# Side-chain changes in a nanobody against a fungal Sen15 domain

The surface covered by this nanobody ran across several β-strands of the target and onto neighbouring helices, loops and the C-terminal tail. The target was a tRNA-splicing endonuclease subunit Sen15 domain-containing protein from Agaricomycotina.

Target sequence: MDANVHPAFDAVKPLLTKYPATAASLYQTYNDILHAQQWTDLEIIDVPQSGRGVIRGVKPKEELPKLVVPCDLNESLSLGWLSAVFDSISPTPVEVYLGIVSSDSSIVYYRLSKGIVKPPM

Starting nanobody: DVQLVESGGGLVQAGGSLRLSCAASGFTFSTANMYWGRQAPGKGREWVSGIIILIDLTAYASSVKGRFTISRDNAKNTLYLQMNNLKPEDTALYYCAKQGDGFSDTIYWGQGTQVTVSS

Co-folded model of the target and the binder:
Amino acid sequence: MDANVHPAFDAVKPLLTKYPATAASLYQTYNDILHAQQWTDLEIIDVPQSGRGVIRGVKPKEELPKLVVPCDLNESLSLGWLSAVFDSISPTPVEVYLGIVSSDSSIVYYRLSKGIVKPPM
Amino acid sequence: DVQLVESGGGLVQAGGSLRLSCAASGFTFSTANMYWGRQAPGKGREWVSGIIILIDLTAYASSVKGRFTISRDNAKNTLYLQMNNLKPEDTALYYCAKQGDGFSDTIYWGQGTQVTVSS
């Protein structure tokens, strides 16, 4: 059974159509976060400045929500669109997780904090 | 067990260059999220440069941008920091670090290698 039968898919589906270039990475990351990582309180945030949906949720045994930014291994990463994720979300996150999805459907997660992402302006 | 061993530090005159190496083992190097940090005497730790090796995403602290270059050799499981145009304020213990995999908050640190820049 895939994620299309879950009630939370209603929040994902519009962004798959809106952002075809990141649709696969969003869908696969959402499935992994929901089923494999078992995060709760999932919500999808539209970040047009970065051309993608971002997943907000609560990691198991934690209280505060965290953000996961889906990305395809083959796309060009730039500090510009990563910076836009930090700038577009309120309150401004201290860190995000970058979910890198490969063509074989494997996903690797990286924690990005201020010291790694962008120097202060 | 994650192991990080730095080398290549030493005494150098201002304007000189050094290349630091960090030999890594105990994890999959080619997909790691790694960085260089430094700690000057009497000061806190400072992040210097980082790399997400899988996607070759690099970043630098403003104090070193244009002078330092982070790189790696996946075949040797080794991270590098090329330091050019060194200044006395670059004097510090330099260490490499690895972010824990996935959603872990753990950071693994090396022992460090001393860099001393004389004027």

All structures and effects described here came from a computer model's assessment of the interface, not from measurements. Numbering is sequential along each chain and follows no antibody scheme.

Initially, the binder's CDR1 and CDR2 gathered around target Tyr110, while Phe103 of CDR3 sat among target Ile33, Gln37, Trp39, Lys59, Tyr97 and Tyr109. Each variant was built from, and compared with, the best design so far.

## Thr31→Trp and Ile52→Lys

Together, these changes were predicted to weaken binding. Thr31 in CDR1 had hydrogen-bonded through its backbone to target Tyr110, and Ile52 in CDR2 had rested against target Tyr110 and Leu112. The variant could not be placed reliably. A charge may have suited that hydrophobic spot poorly, but neither change was tested alone.

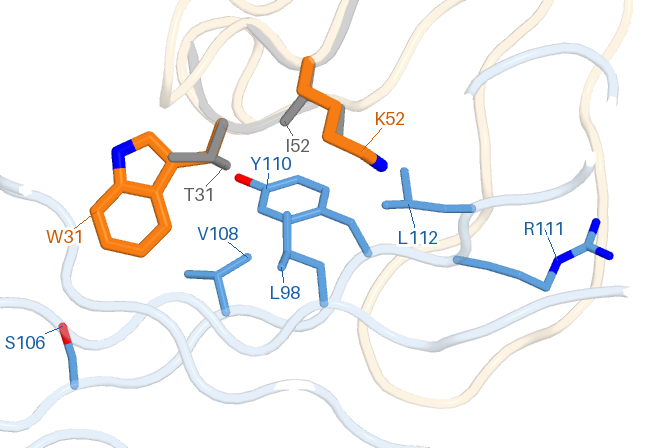
Ile52→Lys and Thr31→Trp overlaid on the earlier pose near target Tyr110 and Leu112, with old side chains gray, new ones orange and target residues blue. In every panel, a dashed line is a polar contact in that particular model; the text counts only contacts that most of the models share.

## Thr31→Arg

Arginine was predicted to be harmless but no improvement, and was not kept. The hydrogen bond to target Tyr110 survived, plausibly because it used the binder's backbone. Elsewhere, binder Phe103 lost its packing against target Lys59.

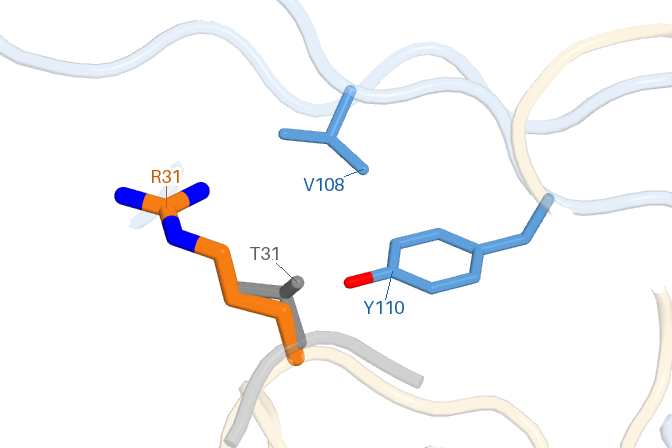
Thr31→Arg beside target Val108 and Tyr110.

## Thr31→Lys and Phe103→Ser

This pair was expected to hurt badly. No dependable binding arrangement emerged. Serine removed the ring that had lain against target Trp39, Tyr97 and Tyr109, a likely cost, although the lysine may have contributed.

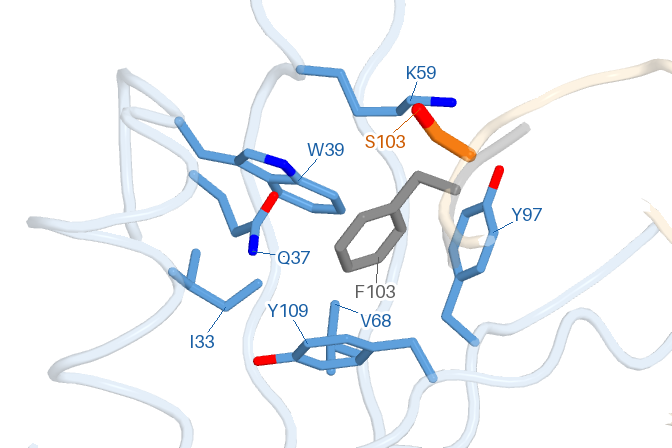
Phe103→Ser superimposed on the earlier pose, among target Trp39, Tyr97 and Tyr109.

## Phe103→Tyr

Tyrosine was predicted to impair binding severely. Adding a single hydroxyl left the binder's placement uncertain. The largely hydrophobic pocket around the ring may have lacked either room or a hydrogen-bond partner for it.

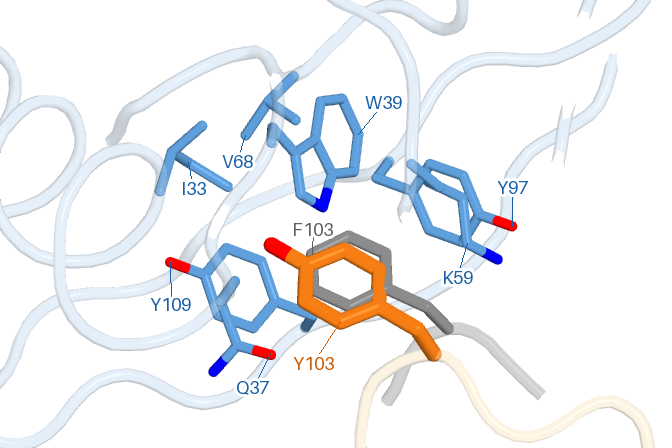
Phe103→Tyr with target Ile33, Trp39, Val68 and Tyr109.

## Asp105→Pro

This CDR3 change was expected to make little difference and was set aside. Aspartate had sat near the like-charged target Glu62, whereas proline only grazed target Arg111. The binder shifted, bringing its Tyr35 against target Pro119 and its Trp47 against target Lys118 and Pro119, with no clear net benefit.

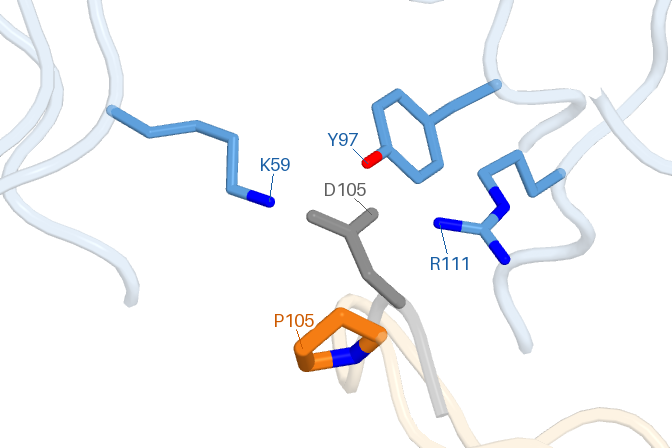
Asp105→Pro near target Lys59, Tyr97 and Arg111.

## Gly102→Thr

Threonine here was predicted to be very harmful. The CDR3 glycine had only brushed target Tyr97 and Tyr109, yet the variant had no trustworthy pose. Glycine's small size or backbone freedom may have let neighbouring Phe103 seat properly.

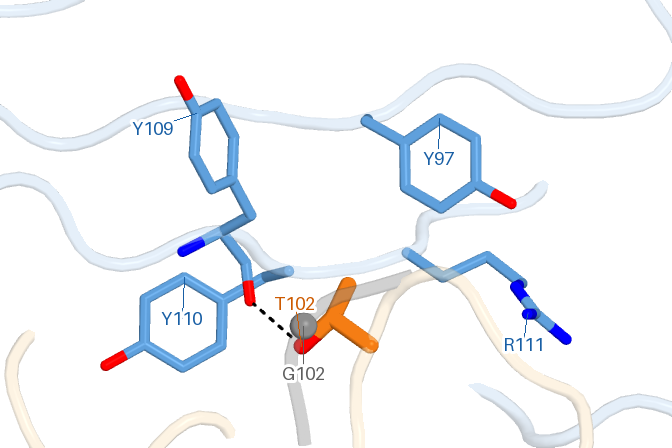
Gly102→Thr beside target Tyr97 and Tyr109.

## Gly102→Thr and Phe103→Leu

The combination was predicted to weaken binding greatly. The complex was again poorly defined, so a smaller residue at the pocket did not rescue threonine. Leucine's own effect could not be separated out.

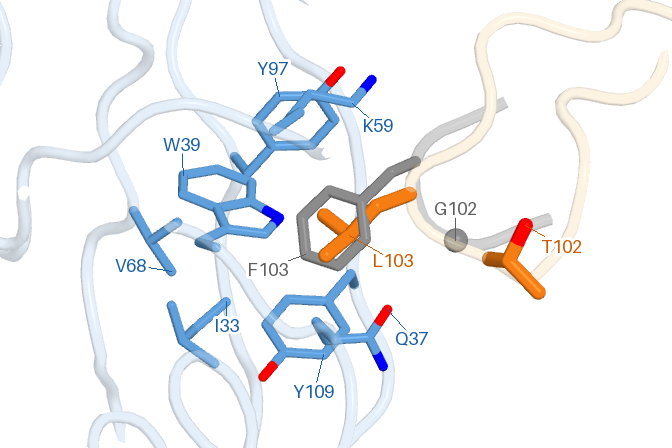
Gly102→Thr and Phe103→Leu with target Trp39, Tyr97 and Tyr109.

## Thr31→Trp and Phe103→Lys

These changes were expected to hurt a great deal. No convincing pose remained to inspect. Trading the ring for a charged chain among the target's aromatic residues was a plausible cause, though tryptophan's share was unknown.

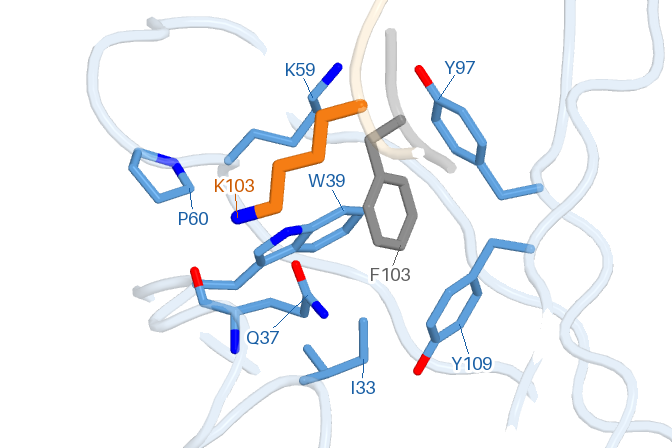
Phe103→Lys laid over the earlier pose, near target Trp39, Lys59 and Tyr97.

## Thr31→Arg and Asp105→Pro

Combined, these changes were predicted to improve binding, and both were carried forward. Arg31 kept the backbone bond to target Tyr110, while Pro105 removed the acid near target Glu62 and lightly touched target Arg111. The pose shifted, so binder Leu57 met target Ser78 and binder Ala59 met target Leu79. Neither change had helped alone, suggesting that the benefit lay in how they repositioned the binder together.

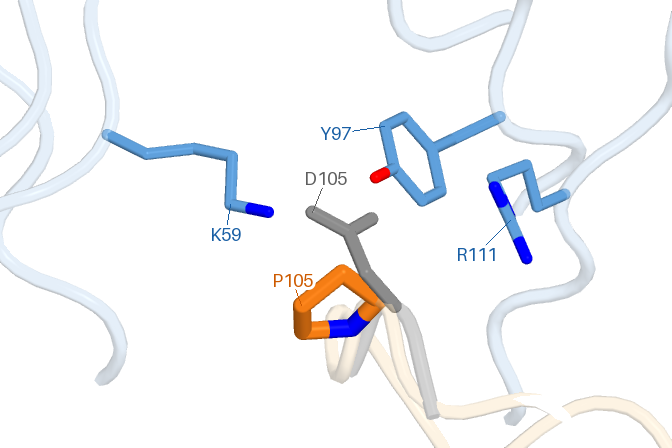
Asp105→Pro in the paired variant, with target Lys59, Tyr97 and Arg111.

## Phe103→Ile

Isoleucine was predicted to be highly harmful. In the best design so far, Phe103 had also reached target Val68 and retained a backbone hydrogen bond to target Lys59. The variant could not be positioned with confidence. Hydrophobicity alone was apparently insufficient, with a branched chain a poor substitute for a flat ring.

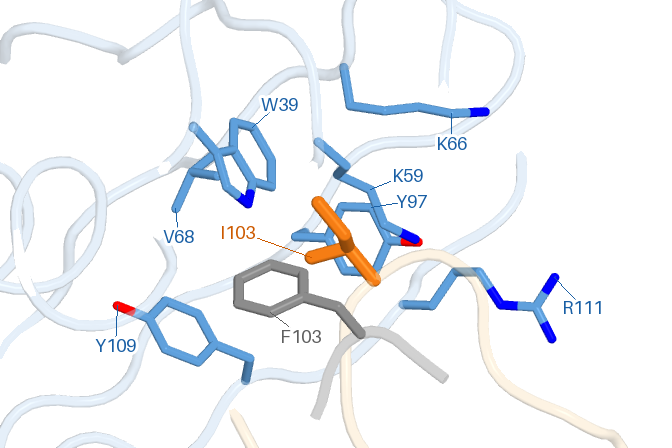
Phe103→Ile overlaid on the earlier pose, among target Trp39, Val68, Tyr97 and Tyr109.

## Gln99→Glu and Gly102→Ile

This CDR3 pair was predicted to impair binding sharply. Gln99 had leaned on target Arg111 and hydrogen-bonded to its backbone; the variant's contacts were uncertain. Glutamate lacks glutamine's hydrogen-bond donor, and isoleucine added bulk where threonine had fared badly, so either could have been responsible.

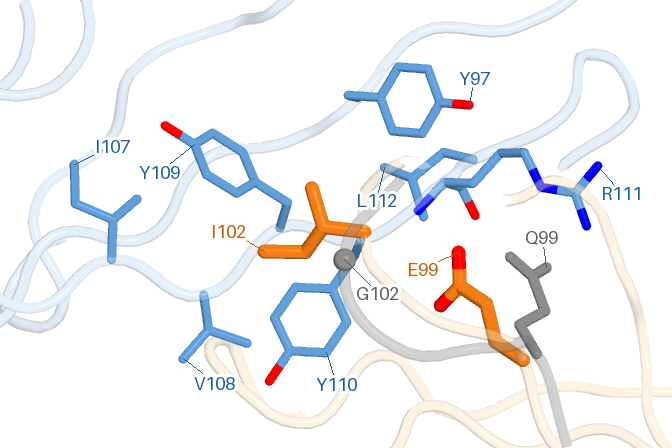
Gln99→Glu and Gly102→Ile mapped onto the earlier pose, near target Tyr97, Tyr109 and Arg111.

## Leu54→Trp and Gly100→Ala

These changes were predicted to strengthen binding, and both were kept. Leu54 in CDR2 had contacted target Leu73 and Tyr110. Tryptophan retained those and extended to target Ile100, Ser102 and Val108, while binder Trp47 gained target Pro119. Binder position 100 had no consistent target contact before or after. Broader coverage of the strands was the likelier explanation, but alanine might have steadied CDR3.

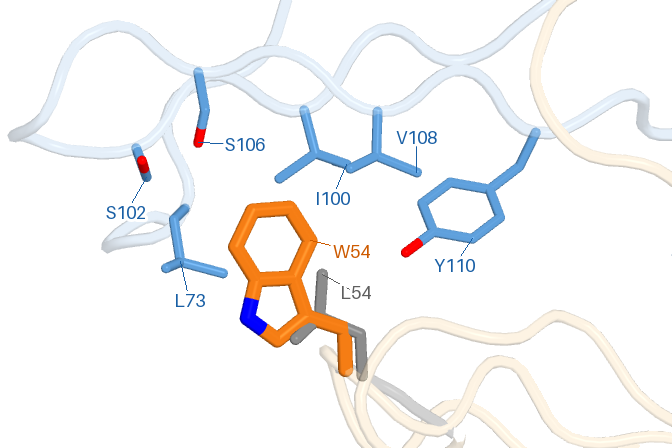
Leu54→Trp with target Leu73, Ile100, Ser102, Val108 and Tyr110.

## Leu57→Asp

Aspartate was expected to hurt severely. The CDR2 leucine had lain against target Ser78 and Leu79, and its replacement left no reliable pose. Pressing a carboxylate against leucine probably meant shedding water without adequate compensation.

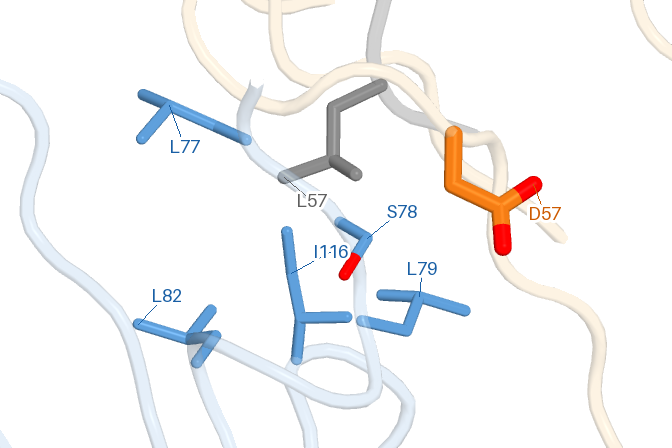
Leu57→Asp superimposed on the earlier pose, beside target Ser78, Leu79 and Ile116.

## Asn33→Leu

This CDR1 change was predicted to be helpful and joined the best design so far. Asparagine had touched target Tyr110, but its initial hydrogen bond to the backbone of target Arg111 was already gone. Leucine kept the Tyr110 contact and added target Val117, which binder Tyr35 now met too. A nonpolar side chain seemed better matched to these neighbours.

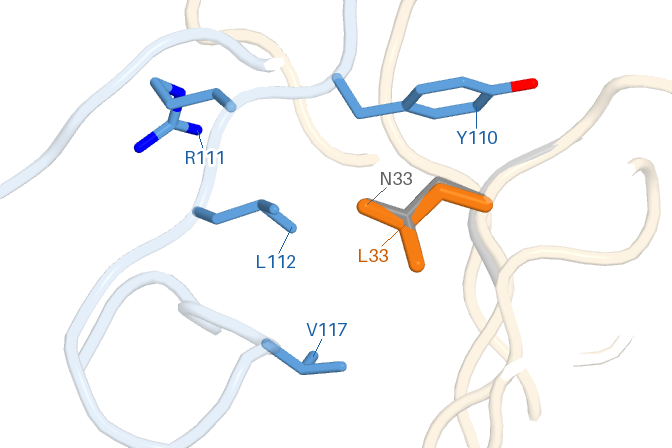
Asn33→Leu near target Tyr110 and Val117.

## Tyr35→Phe

Phenylalanine was predicted to leave binding about unchanged, so tyrosine stayed. The ring exchanged contact with target Val117 for target Pro119, suggesting that the hydroxyl mattered little beside this nonpolar stretch.

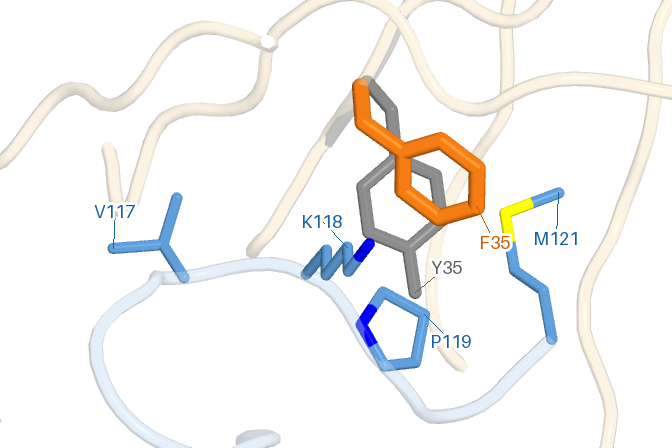
Tyr35→Phe alongside target Val117 and Pro119.

## Ile52→Met and Trp54→Glu

These CDR2 changes were predicted to weaken binding substantially. Methionine held on to target Tyr110 but lost Leu112. Glutamate kept target Leu73 but gave up Ile100, Ser102 and Val108. Reduced hydrophobic coverage probably explained the loss, which could not be assigned to either change alone.

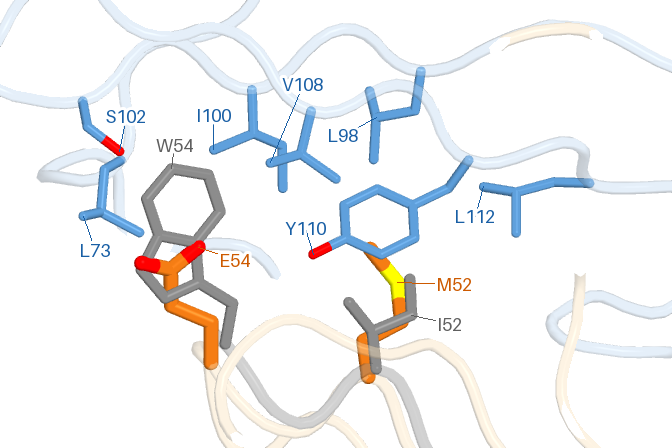
Ile52→Met and Trp54→Glu with target Leu73, Ile100, Val108, Tyr110 and Leu112.

## Leu33→Asp and Phe103→Glu

The two acids were predicted to be very harmful. Leu33 had covered target Tyr110 and Val117, and Phe103 had occupied the aromatic pocket. No credible pose remained, probably because charge suited one or both sites poorly.

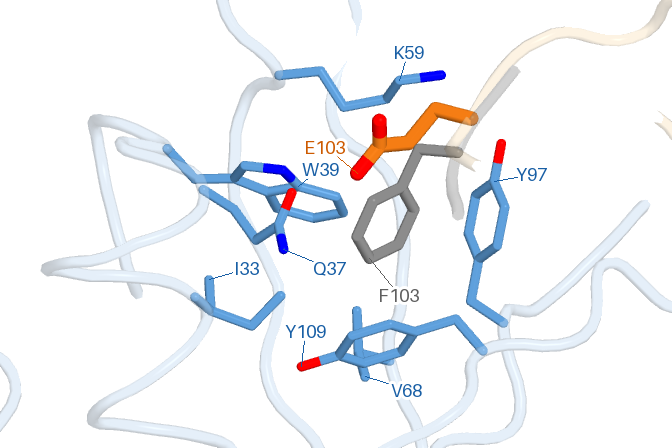
Phe103→Glu laid over the earlier pose, among target Trp39, Lys59, Tyr97 and Tyr109.

## The final design: Thr31→Arg, Asn33→Leu, Leu54→Trp, Gly100→Ala and Asp105→Pro

The best design overall carried these five changes. Together they were predicted to improve binding greatly over the start, and the interface was modelled with confidence.

Final sequence: DVQLVESGGGLVQAGGSLRLSCAASGFTFSRALMYWGRQAPGKGREWVSGIIIWIDLTAYASSVKGRFTISRDNAKNTLYLQMNNLKPEDTALYYCAKQADGFSPTIYWGQGTQVTVSS

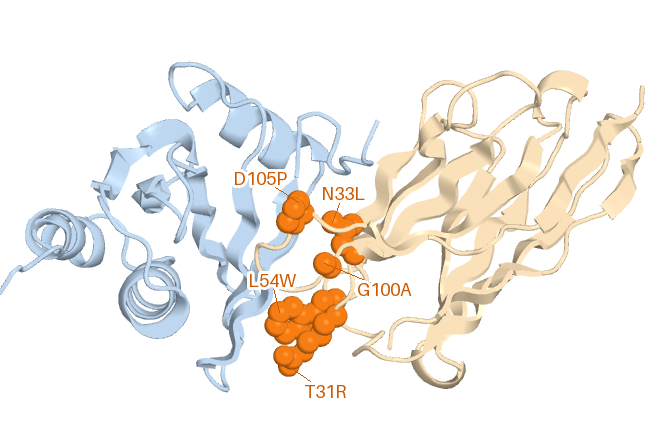
The final complex, with the target pale blue, the binder pale orange and side chains that differ from the start as orange spheres.

## What this target wanted from a binder

The predictions most clearly favored phenylalanine at binder position 103, in the pocket lined by target Trp39, Tyr97 and Tyr109, with glycine just before it. They also favored a hydrophobic binder face: Ile52 against target Tyr110 and Leu112, a broad Trp54 over target Ile100 and Val108, Leu57 beside target Leu79, and Leu33 spanning target Tyr110 and Val117.

Binder Arg31 and Pro105 were favored only as a pair. In the final model, Arg31 hydrogen-bonded to target Ser106 and Tyr110, while Pro105 and Gln99 bonded to target Arg111. Binder position 35 accepted either tyrosine or phenylalanine against the target's tail.

The predictions argued against tyrosine or isoleucine at binder position 103, added bulk at 102 and an acid at 57. Charges at 33, 52, 54 and 103 also looked unfavorable, although each was tried only alongside another change.